User: The target is a bacterial prephenate dehydratase: MIIGKNQCPPTGNDKTSIVFSCPDKPGALYRVLKPFFDYQLNLSKIESRPTRRNSWEYNFFIDFHGHQKDPSIQNVLAGLKENTIFLRVLGSYPMSPQNL

The starting design is a 94-residue minibinder: HMSEKEFQKFANFVKAEAKYVLKSLKKAIERLDKSKAASKSKKDRKKLKKVKKGLSKIFKKLDKKLRKTQNDPAKLLDITKKGVKAYDKAEALQ

Modelled complex:
């Protein structure tokens, strides 16, 4: 049985992409960003896009080093899920050897 | 470690959240004037006046620190933590 590319196993040198939104509440984004700092996650992308419904509601996009199956990443993702309206892991992928 | 570019972007997002928290705190403190005016008890009005004065001092201190803080996520997160705590206290009194 062939496993599809959307199920990339850990290589030890992986990047994970996520998208999430926060409640419109002071401190919501703080609760999401703090774990990235505390766990010292290496971000390669952090961006936001406002929603069309209002100017203070945002979708946030983060790429970071690590794999979604790593235990420390699992802890971060569990906390994010509890502090976000939605959280989607877009995938975990091997990083390019040239960027090593 | 994050690249210098992504470290700066992370710090910018934390600072933006701190600004939002402090703006919200300022508004919550101002709303305490309505709660004080609506209070039926002299004792409760005195308590709200004291709490409002204390929260205003916290706001001013955090706002000053925020304006002086650049590219220091640890300090920005600490400012935000204290701001959220003060905001929650102000909201609990509404």
């Amino acid at each position: 049985m062939i496993i599809g590319k959307n199920q990339c196993p850990p290589t030890g040198n992986d990047k994970t992409s996520i998208v999430f939104s926060c409640p419109d509440k002071p401190g919501a984004l703080y609760r999401v960003l703090k774990p990235f700092f505390d766990y010292q996650l290496n971000l390669s992308k952090i961006e936001s896009r406002p929603t069309r419904r209002n100017s203070w509601e945002y979708n946030f996009f983060i790429d970071f080093h690590g794999h979604q199956k790593d235990p420390s990443i699992q802890n971060v993702l569990a906390g994010l899920k509890e502090n976000t309206i939605f959280l989607r892991v877009l995938g975990s992928y091997p990083m390019s050897p040239q960027n090593l | 470690h994050m690249s210098e570019k992504e470290f700066q972007k992370f710090a910018n997002f934390v600072k933006a959240e701190a600004k939002y928290v402090l703006k919200s705190l300022k508004k919550a403190i101002e709303r305490l004037d309505k709660s004080k005016a609506a209070s039926k008890s002299k004792k409760d009005r005195k308590k709200l006046k004291k709490v409002k004065k204390g929260l205003s001092k916290i706001f001013k201190k955090l706002d000053k620190k925020l304006r002086k803080t650049q590219n220091d996520p640890a300090k920005l997160l600490d400012i935000t933590k204290k701001g959220v705590k003060a905001y929650d206290k102000a909201e609990a009194l509404q």

How does it sit on the target?

Advisor: It uses helices 1 and 3. On helix 1, Phe10 lies against target Leu33, Phe36, Phe37 and Leu43, and Phe13 covers the neighboring strands. Binder Glu17 hydrogen-bonds to the target backbone from Gly27 to Tyr30, while binder Tyr20 meets the target loop from Asp24 to Pro26. Helix 3 runs across target Phe37 and Tyr30, and the binder's first two residues hydrogen-bond to target Asn42.

All structures and effects here are computed rather than measured, resting on how a structure prediction model rates the interface.

User: What happens in the first trial, with Glu6Arg and Gln70Met?

Advisor: The pair is predicted to be advantageous and becomes the baseline, the design that further mutations build on. Arg6 keeps glutamate's contacts with target Leu43 and Ser44 and adds a hydrogen bond to the Ser44 backbone. Position 70 has no consistent target contact before or after. Binder Asp88 gains a salt bridge to target Arg31, while binder Phe10 and Val14 lose target Phe36 and Leu33, respectively. The new polar contacts may explain the gain, but neither mutation is isolated.

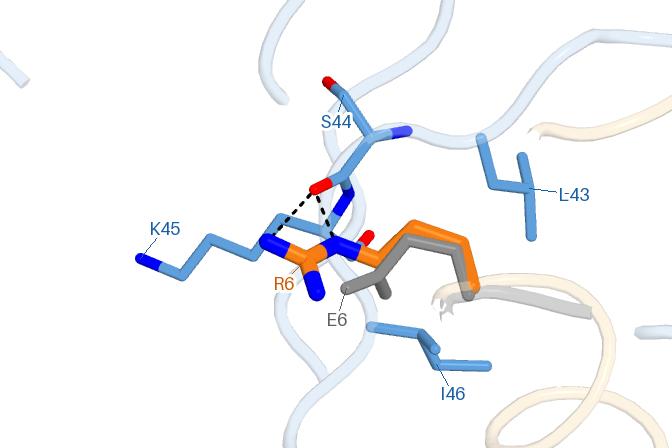
Glu6Arg near target Leu43 and Ser44, with the old side chain gray, the new one orange and target residues blue. Throughout, dashed lines are the polar contacts of just the one model drawn; the text counts only contacts that most of the models share.

User: What about Arg6Pro with Phe10His?

Advisor: This scores far below the baseline. Pro6 loses arginine's contacts, and proline can disrupt a helix. His10 hydrogen-bonds to the backbone of target Leu43 and Ile46 but gives up Leu33 and Phe37, suggesting that a polar ring suits this hydrophobic patch poorly.

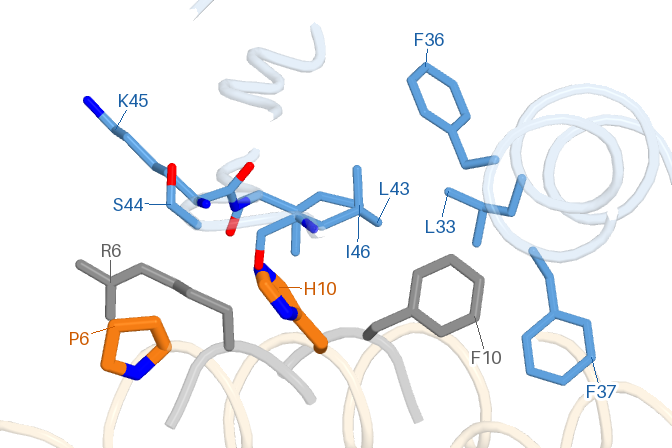
Phe10His and Arg6Pro with target Leu33, Phe37, Leu43 and Ser44.

User: And Glu17Asp with Tyr87His?

Advisor: Predicted binding is much weaker. Glu17 bonds to the backbone of target Gly27 through Tyr30, at the start of a helix, where exposed amide groups suit a carboxylate. Asp17 keeps only the bond to Tyr30, plausibly because it is one carbon shorter. His87 touches target Pro26 as tyrosine does, though it may also contribute to the loss.

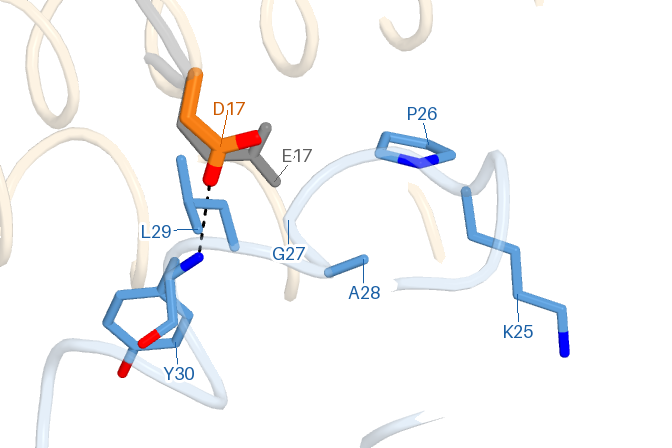
Glu17Asp beside target Gly27, Ala28, Leu29 and Tyr30.

User: How does Tyr87His fare alongside Tyr20Gln?

Advisor: The calculation strongly disfavors the pair. In the baseline, Tyr20 hydrogen-bonds to target Asp24 and rests on Lys25 and Pro26, and binder Tyr87 touches that same proline. The variant cannot be placed reliably, so its contacts are unknown. Aromatic rings pack well against proline, and replacing both tyrosines may loosen the hold on this loop.

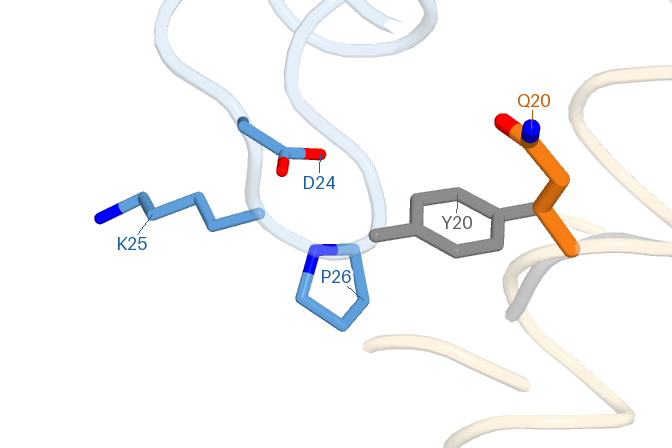
Tyr20Gln with target Asp24, Lys25 and Pro26.

User: What do Arg6Gln and Ala74Met do?

Advisor: They make a much poorer predicted binder. Gln6 trades target Leu43 and Ser44 for contact with Lys45 and hydrogen bonds to Glu47 and the Ile46 backbone. Met74 still touches target Phe37, but binder Pro73 loses that ring, binder Leu77 loses target Lys34, and binder Glu17 stops packing against target Tyr30. The bulkier methionine may crowd helix 3 away from the surface.

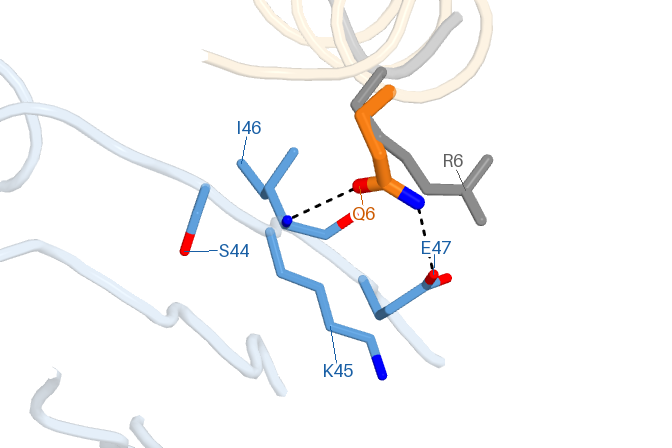
Arg6Gln near target Ser44 to Glu47, with the old binder laid onto the new pose.

User: What comes of Pro73Arg with Leu77Phe?

Advisor: These mutations are predicted to be very damaging. Both positions still touch target Phe37, and Phe77 keeps target Tyr30 but loses leucine's contact with Lys34. The binder shifts, and its Arg6 no longer packs against target Ser44. Larger side chains may not fit here in the original pose.

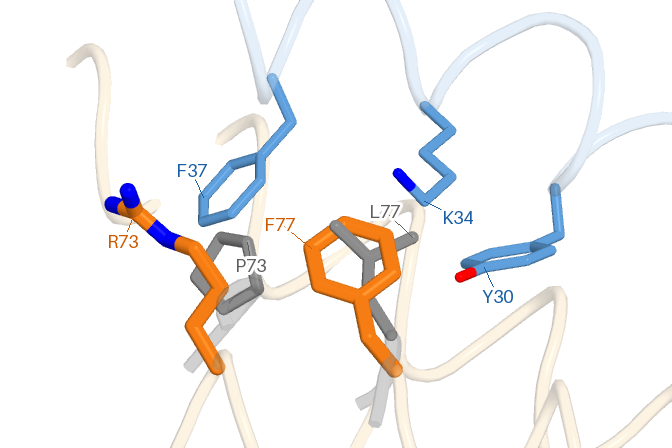
Leu77Phe and Pro73Arg with target Tyr30, Lys34 and Phe37.

User: And Phe10Met with Tyr87Leu?

Advisor: This trial scores below the baseline. Met10 keeps target Phe37 but loses Leu33 and Leu43, so a flexible chain seems to fill the patch less well than the ring. Leu87 retains the contact with target Pro26, while binder Leu77 loses target Lys34.

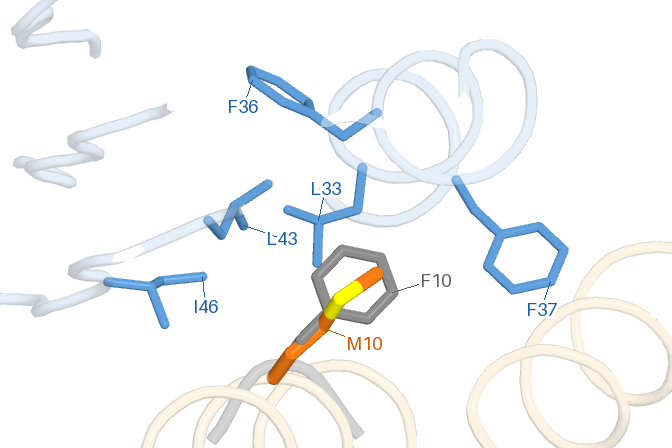
Phe10Met among target Leu33, Phe36, Phe37 and Leu43.

User: What if Arg6Gln is paired with Val84Ile?

Advisor: Predicted binding is stronger, and this becomes the new baseline. Gln6 lies against target Ser44 and Lys45, bonding to the backbone of Ile46 instead of Ser44. Val84 only grazes the target, whereas isoleucine, one carbon larger, settles against target Gly27 and Tyr30. Binder His1 and Met2 regain their backbone hydrogen bonds to target Asn42, though the salt bridge to target Arg31 goes.

Arg6Gln also appears in the much poorer pairing with Ala74Met, so the accompanying mutation matters, and glutamine's own contribution is uncertain.

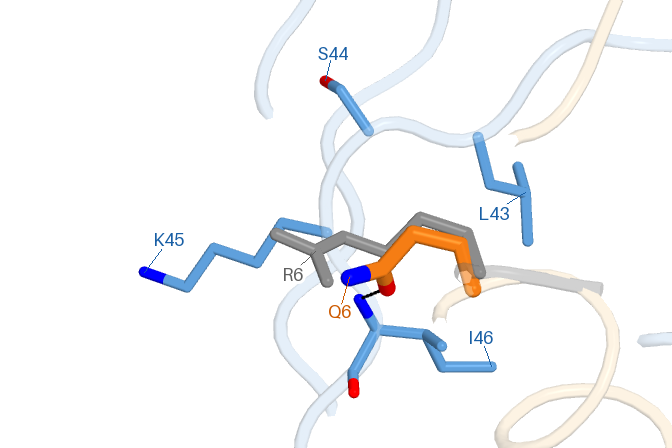
Arg6Gln with target Leu43, Ser44, Lys45 and Ile46.

User: How do Phe10Trp and Ile84Val compare with that?

Advisor: They score far below it. Trp10 keeps target Leu33 and Leu43 and reaches Ile46, but leaves Phe36 and Phe37. Val84 again makes only glancing contact. Binder Met2 loses its bond to target Asn42, and binder Lys9 and Leu77 lose target Ile46 and Lys34, respectively. An oversized ring and thinner packing at position 84 could both contribute.

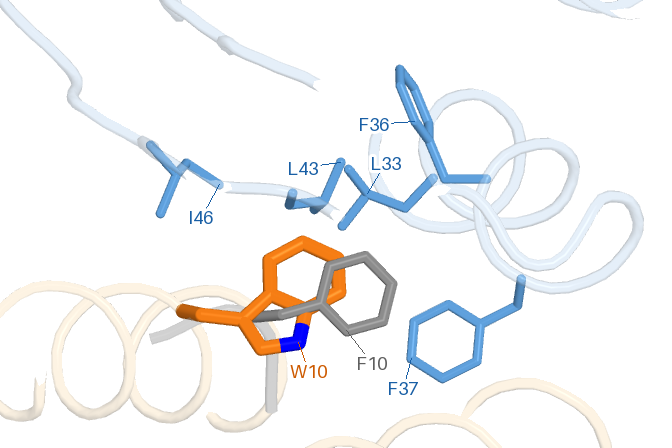
Phe10Trp among target Leu33, Phe36, Phe37, Leu43 and Ile46.

User: What about Pro73Ala with Thr80Ser?

Advisor: The pair is heavily disfavored by the calculation. Baseline Pro73 touches target Phe37, and Thr80 on the same helix touches target Tyr30. Both replacements remove carbon that could cover those rings, but no dependable pose emerges to confirm that explanation.

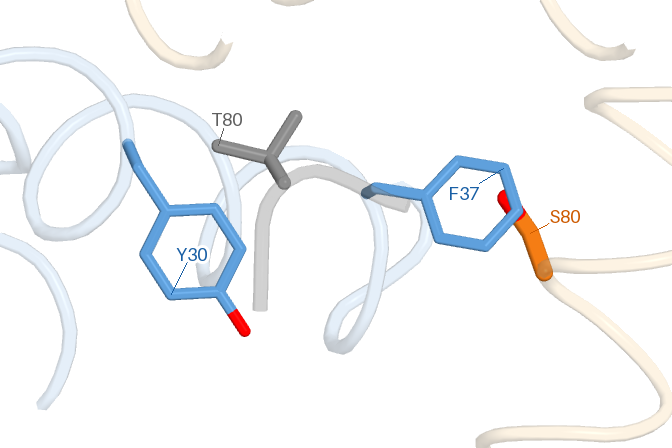
Thr80Ser with target Tyr30 and Phe37, the variant laid onto the earlier design's pose.

User: And Met2Ile with Ile84Val?

Advisor: The result is a far poorer predicted binder. Ile2 touches target Asn42 and Leu43, but neither it nor binder His1 keeps the backbone bond to Asn42. Val84 loses isoleucine's packing on target Gly27 and Tyr30, and binder Tyr20 loses its bond to the target Asp24 backbone. Both trials that restore valine fare badly, which supports isoleucine without isolating its effect.

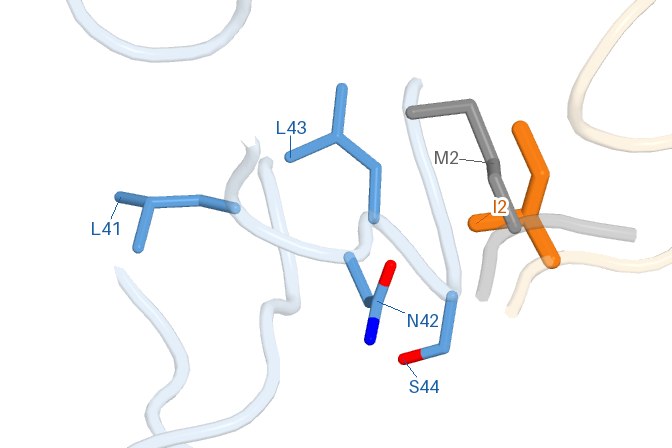
Met2Ile beside target Leu41, Asn42, Leu43 and Ser44.

User: What follows from Phe10Trp with Phe13Gln?

Advisor: Predicted binding is far weaker. Trp10 again exchanges target Phe36 and Phe37 for Ile46. Phe13 spans target Ile46, Glu47, Ser48 and Phe60, whereas Gln13 keeps only the Ile46 packing and adds a hydrogen bond to Ser48. That bond probably cannot replace the broad contact of a ring.

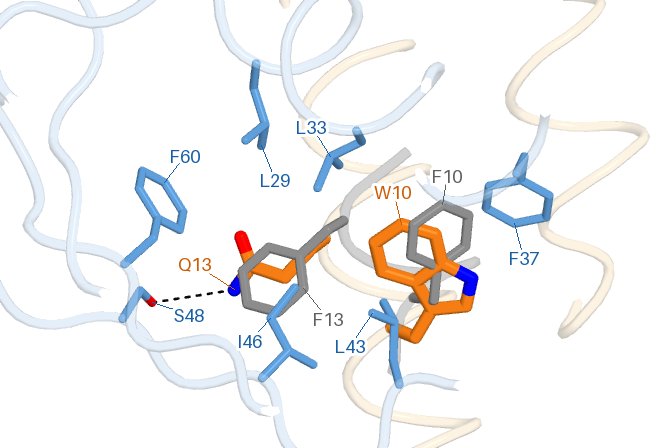
Phe10Trp and Phe13Gln with target Leu33, Phe37, Ile46, Ser48 and Phe60.

User: How about Lys9Tyr with Glu17Asp?

Advisor: Together they are predicted to be highly damaging. Tyr9 keeps lysine's contact with target Ile46 and adds hydrogen bonds to Ser48. Asp17, however, loses all of glutamate's bonds to the target backbone and touches only Leu29. The binder's bonds to target Asn42 also vanish. Both Asp17 variants fall sharply, suggesting that glutamate's reach matters as well as its charge.

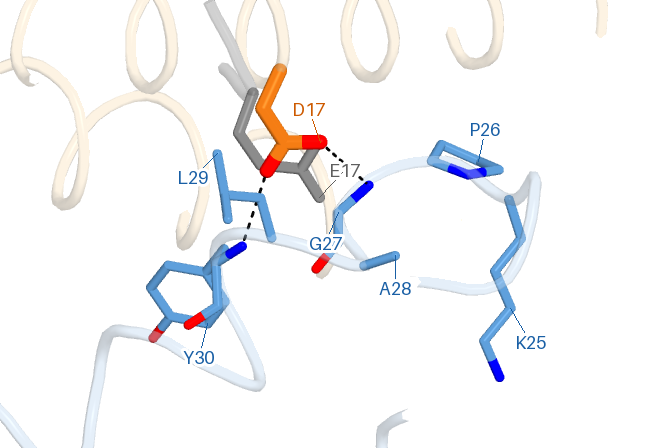
Glu17Asp against the target stretch from Lys25 to Tyr30.

User: What do Phe10Glu and Ser24Phe give?

Advisor: They score far below the baseline. The variant has no reliable placement, so its contacts cannot explain why. Glu10 would bring a charge into phenylalanine's hydrophobic patch, and binder Phe24 would put a large ring where a small serine meets target Pro26. Either could be costly.

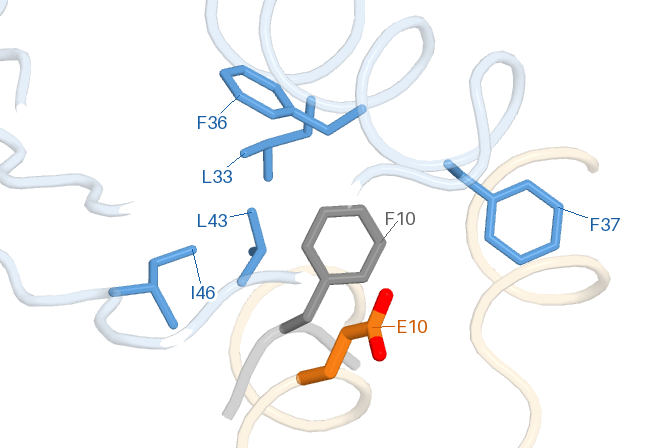
Phe10Glu among target Leu33, Phe36, Phe37 and Leu43, the variant laid onto the earlier design's pose.

User: And Tyr20Gln with Lys81Ile?

Advisor: This is a much poorer predicted binder. The mutations remove the tyrosine that holds target Asp24 to Pro26 and the long lysine chain lying against target Tyr30. The pose is too uncertain to assign new contacts. The same happens with the other Tyr20Gln variant, pointing to that tyrosine as a likely anchor.

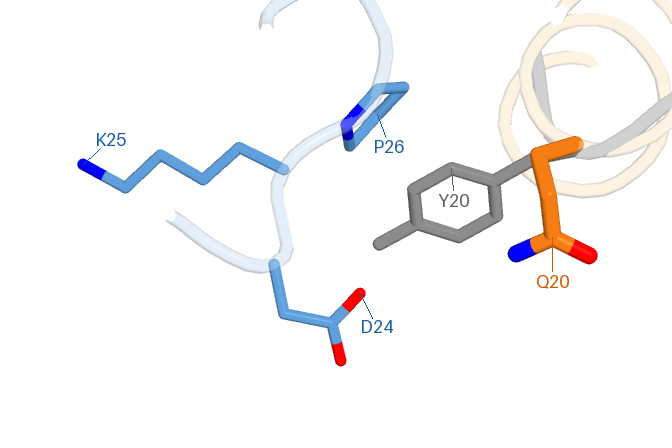
Tyr20Gln near target Asp24, Lys25 and Pro26, the variant laid onto the earlier design's pose.

User: What happens with Phe10Leu and Tyr20Trp?

Advisor: The calculation disfavors them. Leu10 keeps target Phe37 and Leu43 and adds Ile46, but loses Leu33 and Phe36. Trp20 covers target Asp24 to Pro26 without tyrosine's hydrogen bonds. Binder Gln6 and Lys9 gain contacts with target Glu47, while the bonds to target Asn42 disappear. Retaining hydrophobic and aromatic character may explain why the drop is more moderate than with polar replacements.

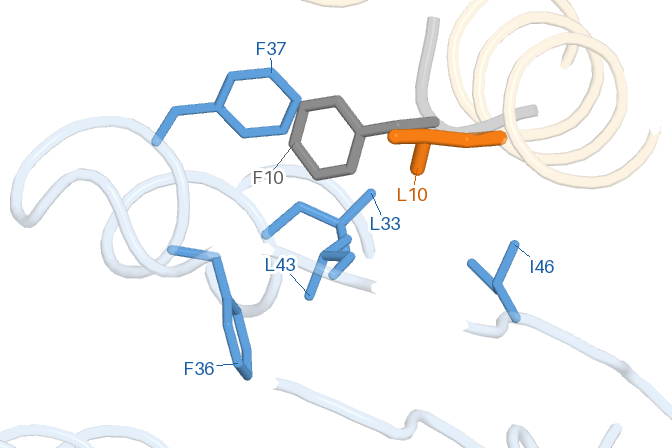
Phe10Leu among target Leu33, Phe36, Phe37, Leu43 and Ile46.

User: What about Gln6Glu with Phe13Asp?

Advisor: Predicted binding is much weaker. No trustworthy pose shows what replaces the contacts of Gln6 and Phe13 along the target strands. Glu6 is compatible with the starting pose, so suspicion falls more on Asp13, which removes the ring and would place a negative charge near target Glu47.

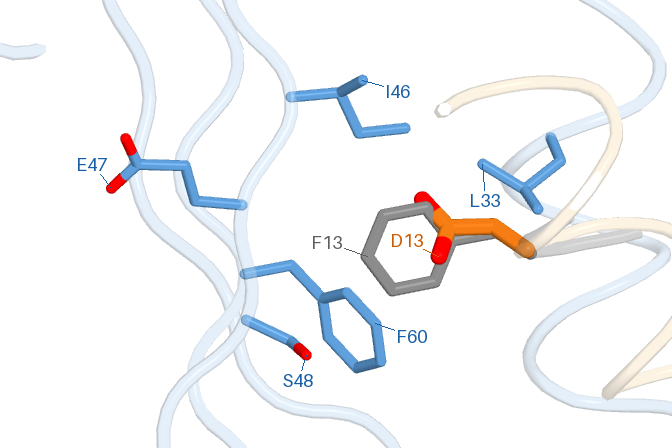
Phe13Asp near target Ile46, Glu47, Ser48 and Phe60, the variant laid onto the earlier design's pose.

User: Which design is best overall, and what does this target want from a binder?

Advisor: The baseline from the Arg6Gln and Val84Ile trial is best, scoring far above the start with a confidently predicted interface. Relative to the start it carries Glu6Gln, Gln70Met and Val84Ile: HMSEKQFQKFANFVKAEAKYVLKSLKKAIERLDKSKAASKSKKDRKKLKKVKKGLSKIFKKLDKKLRKTMNDPAKLLDITKKGIKAYDKAEALQ

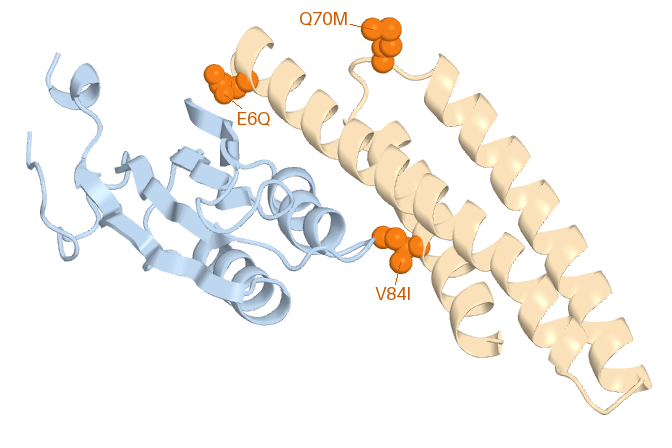
The final complex, with the target pale blue, the binder pale orange and side chains that differ from the start as orange spheres.

Because the mutations come in pairs, preferences at single positions are inferences. On helix 1, the predictions favor phenylalanine at 10 for the hydrophobic patch around target Leu33 and Phe37, and another at 13 over target Ile46 and Phe60. They favor glutamate at 17 to reach the backbone of target Gly27 to Tyr30, and tyrosine at 20 to both cover and hydrogen-bond the target's Asp24 to Pro26 loop.

Around that core, they favor a polar side chain at binder position 6 that bonds to the target's strand backbone, and an N-terminus that holds target Asn42. On helix 3, the favored combination keeps Pro73, Ala74, Leu77, Thr80, Lys81 and Tyr87, with Ile84 against target Gly27 and Tyr30.

The predictions argue against shortening binder Glu17, swapping the aromatic anchors for polar or charged residues, replacing Phe10 even with another hydrophobic residue, or resizing the helix 3 side chains that face target Phe37. Extra hydrogen bonds do not rescue the variants that give up an anchor.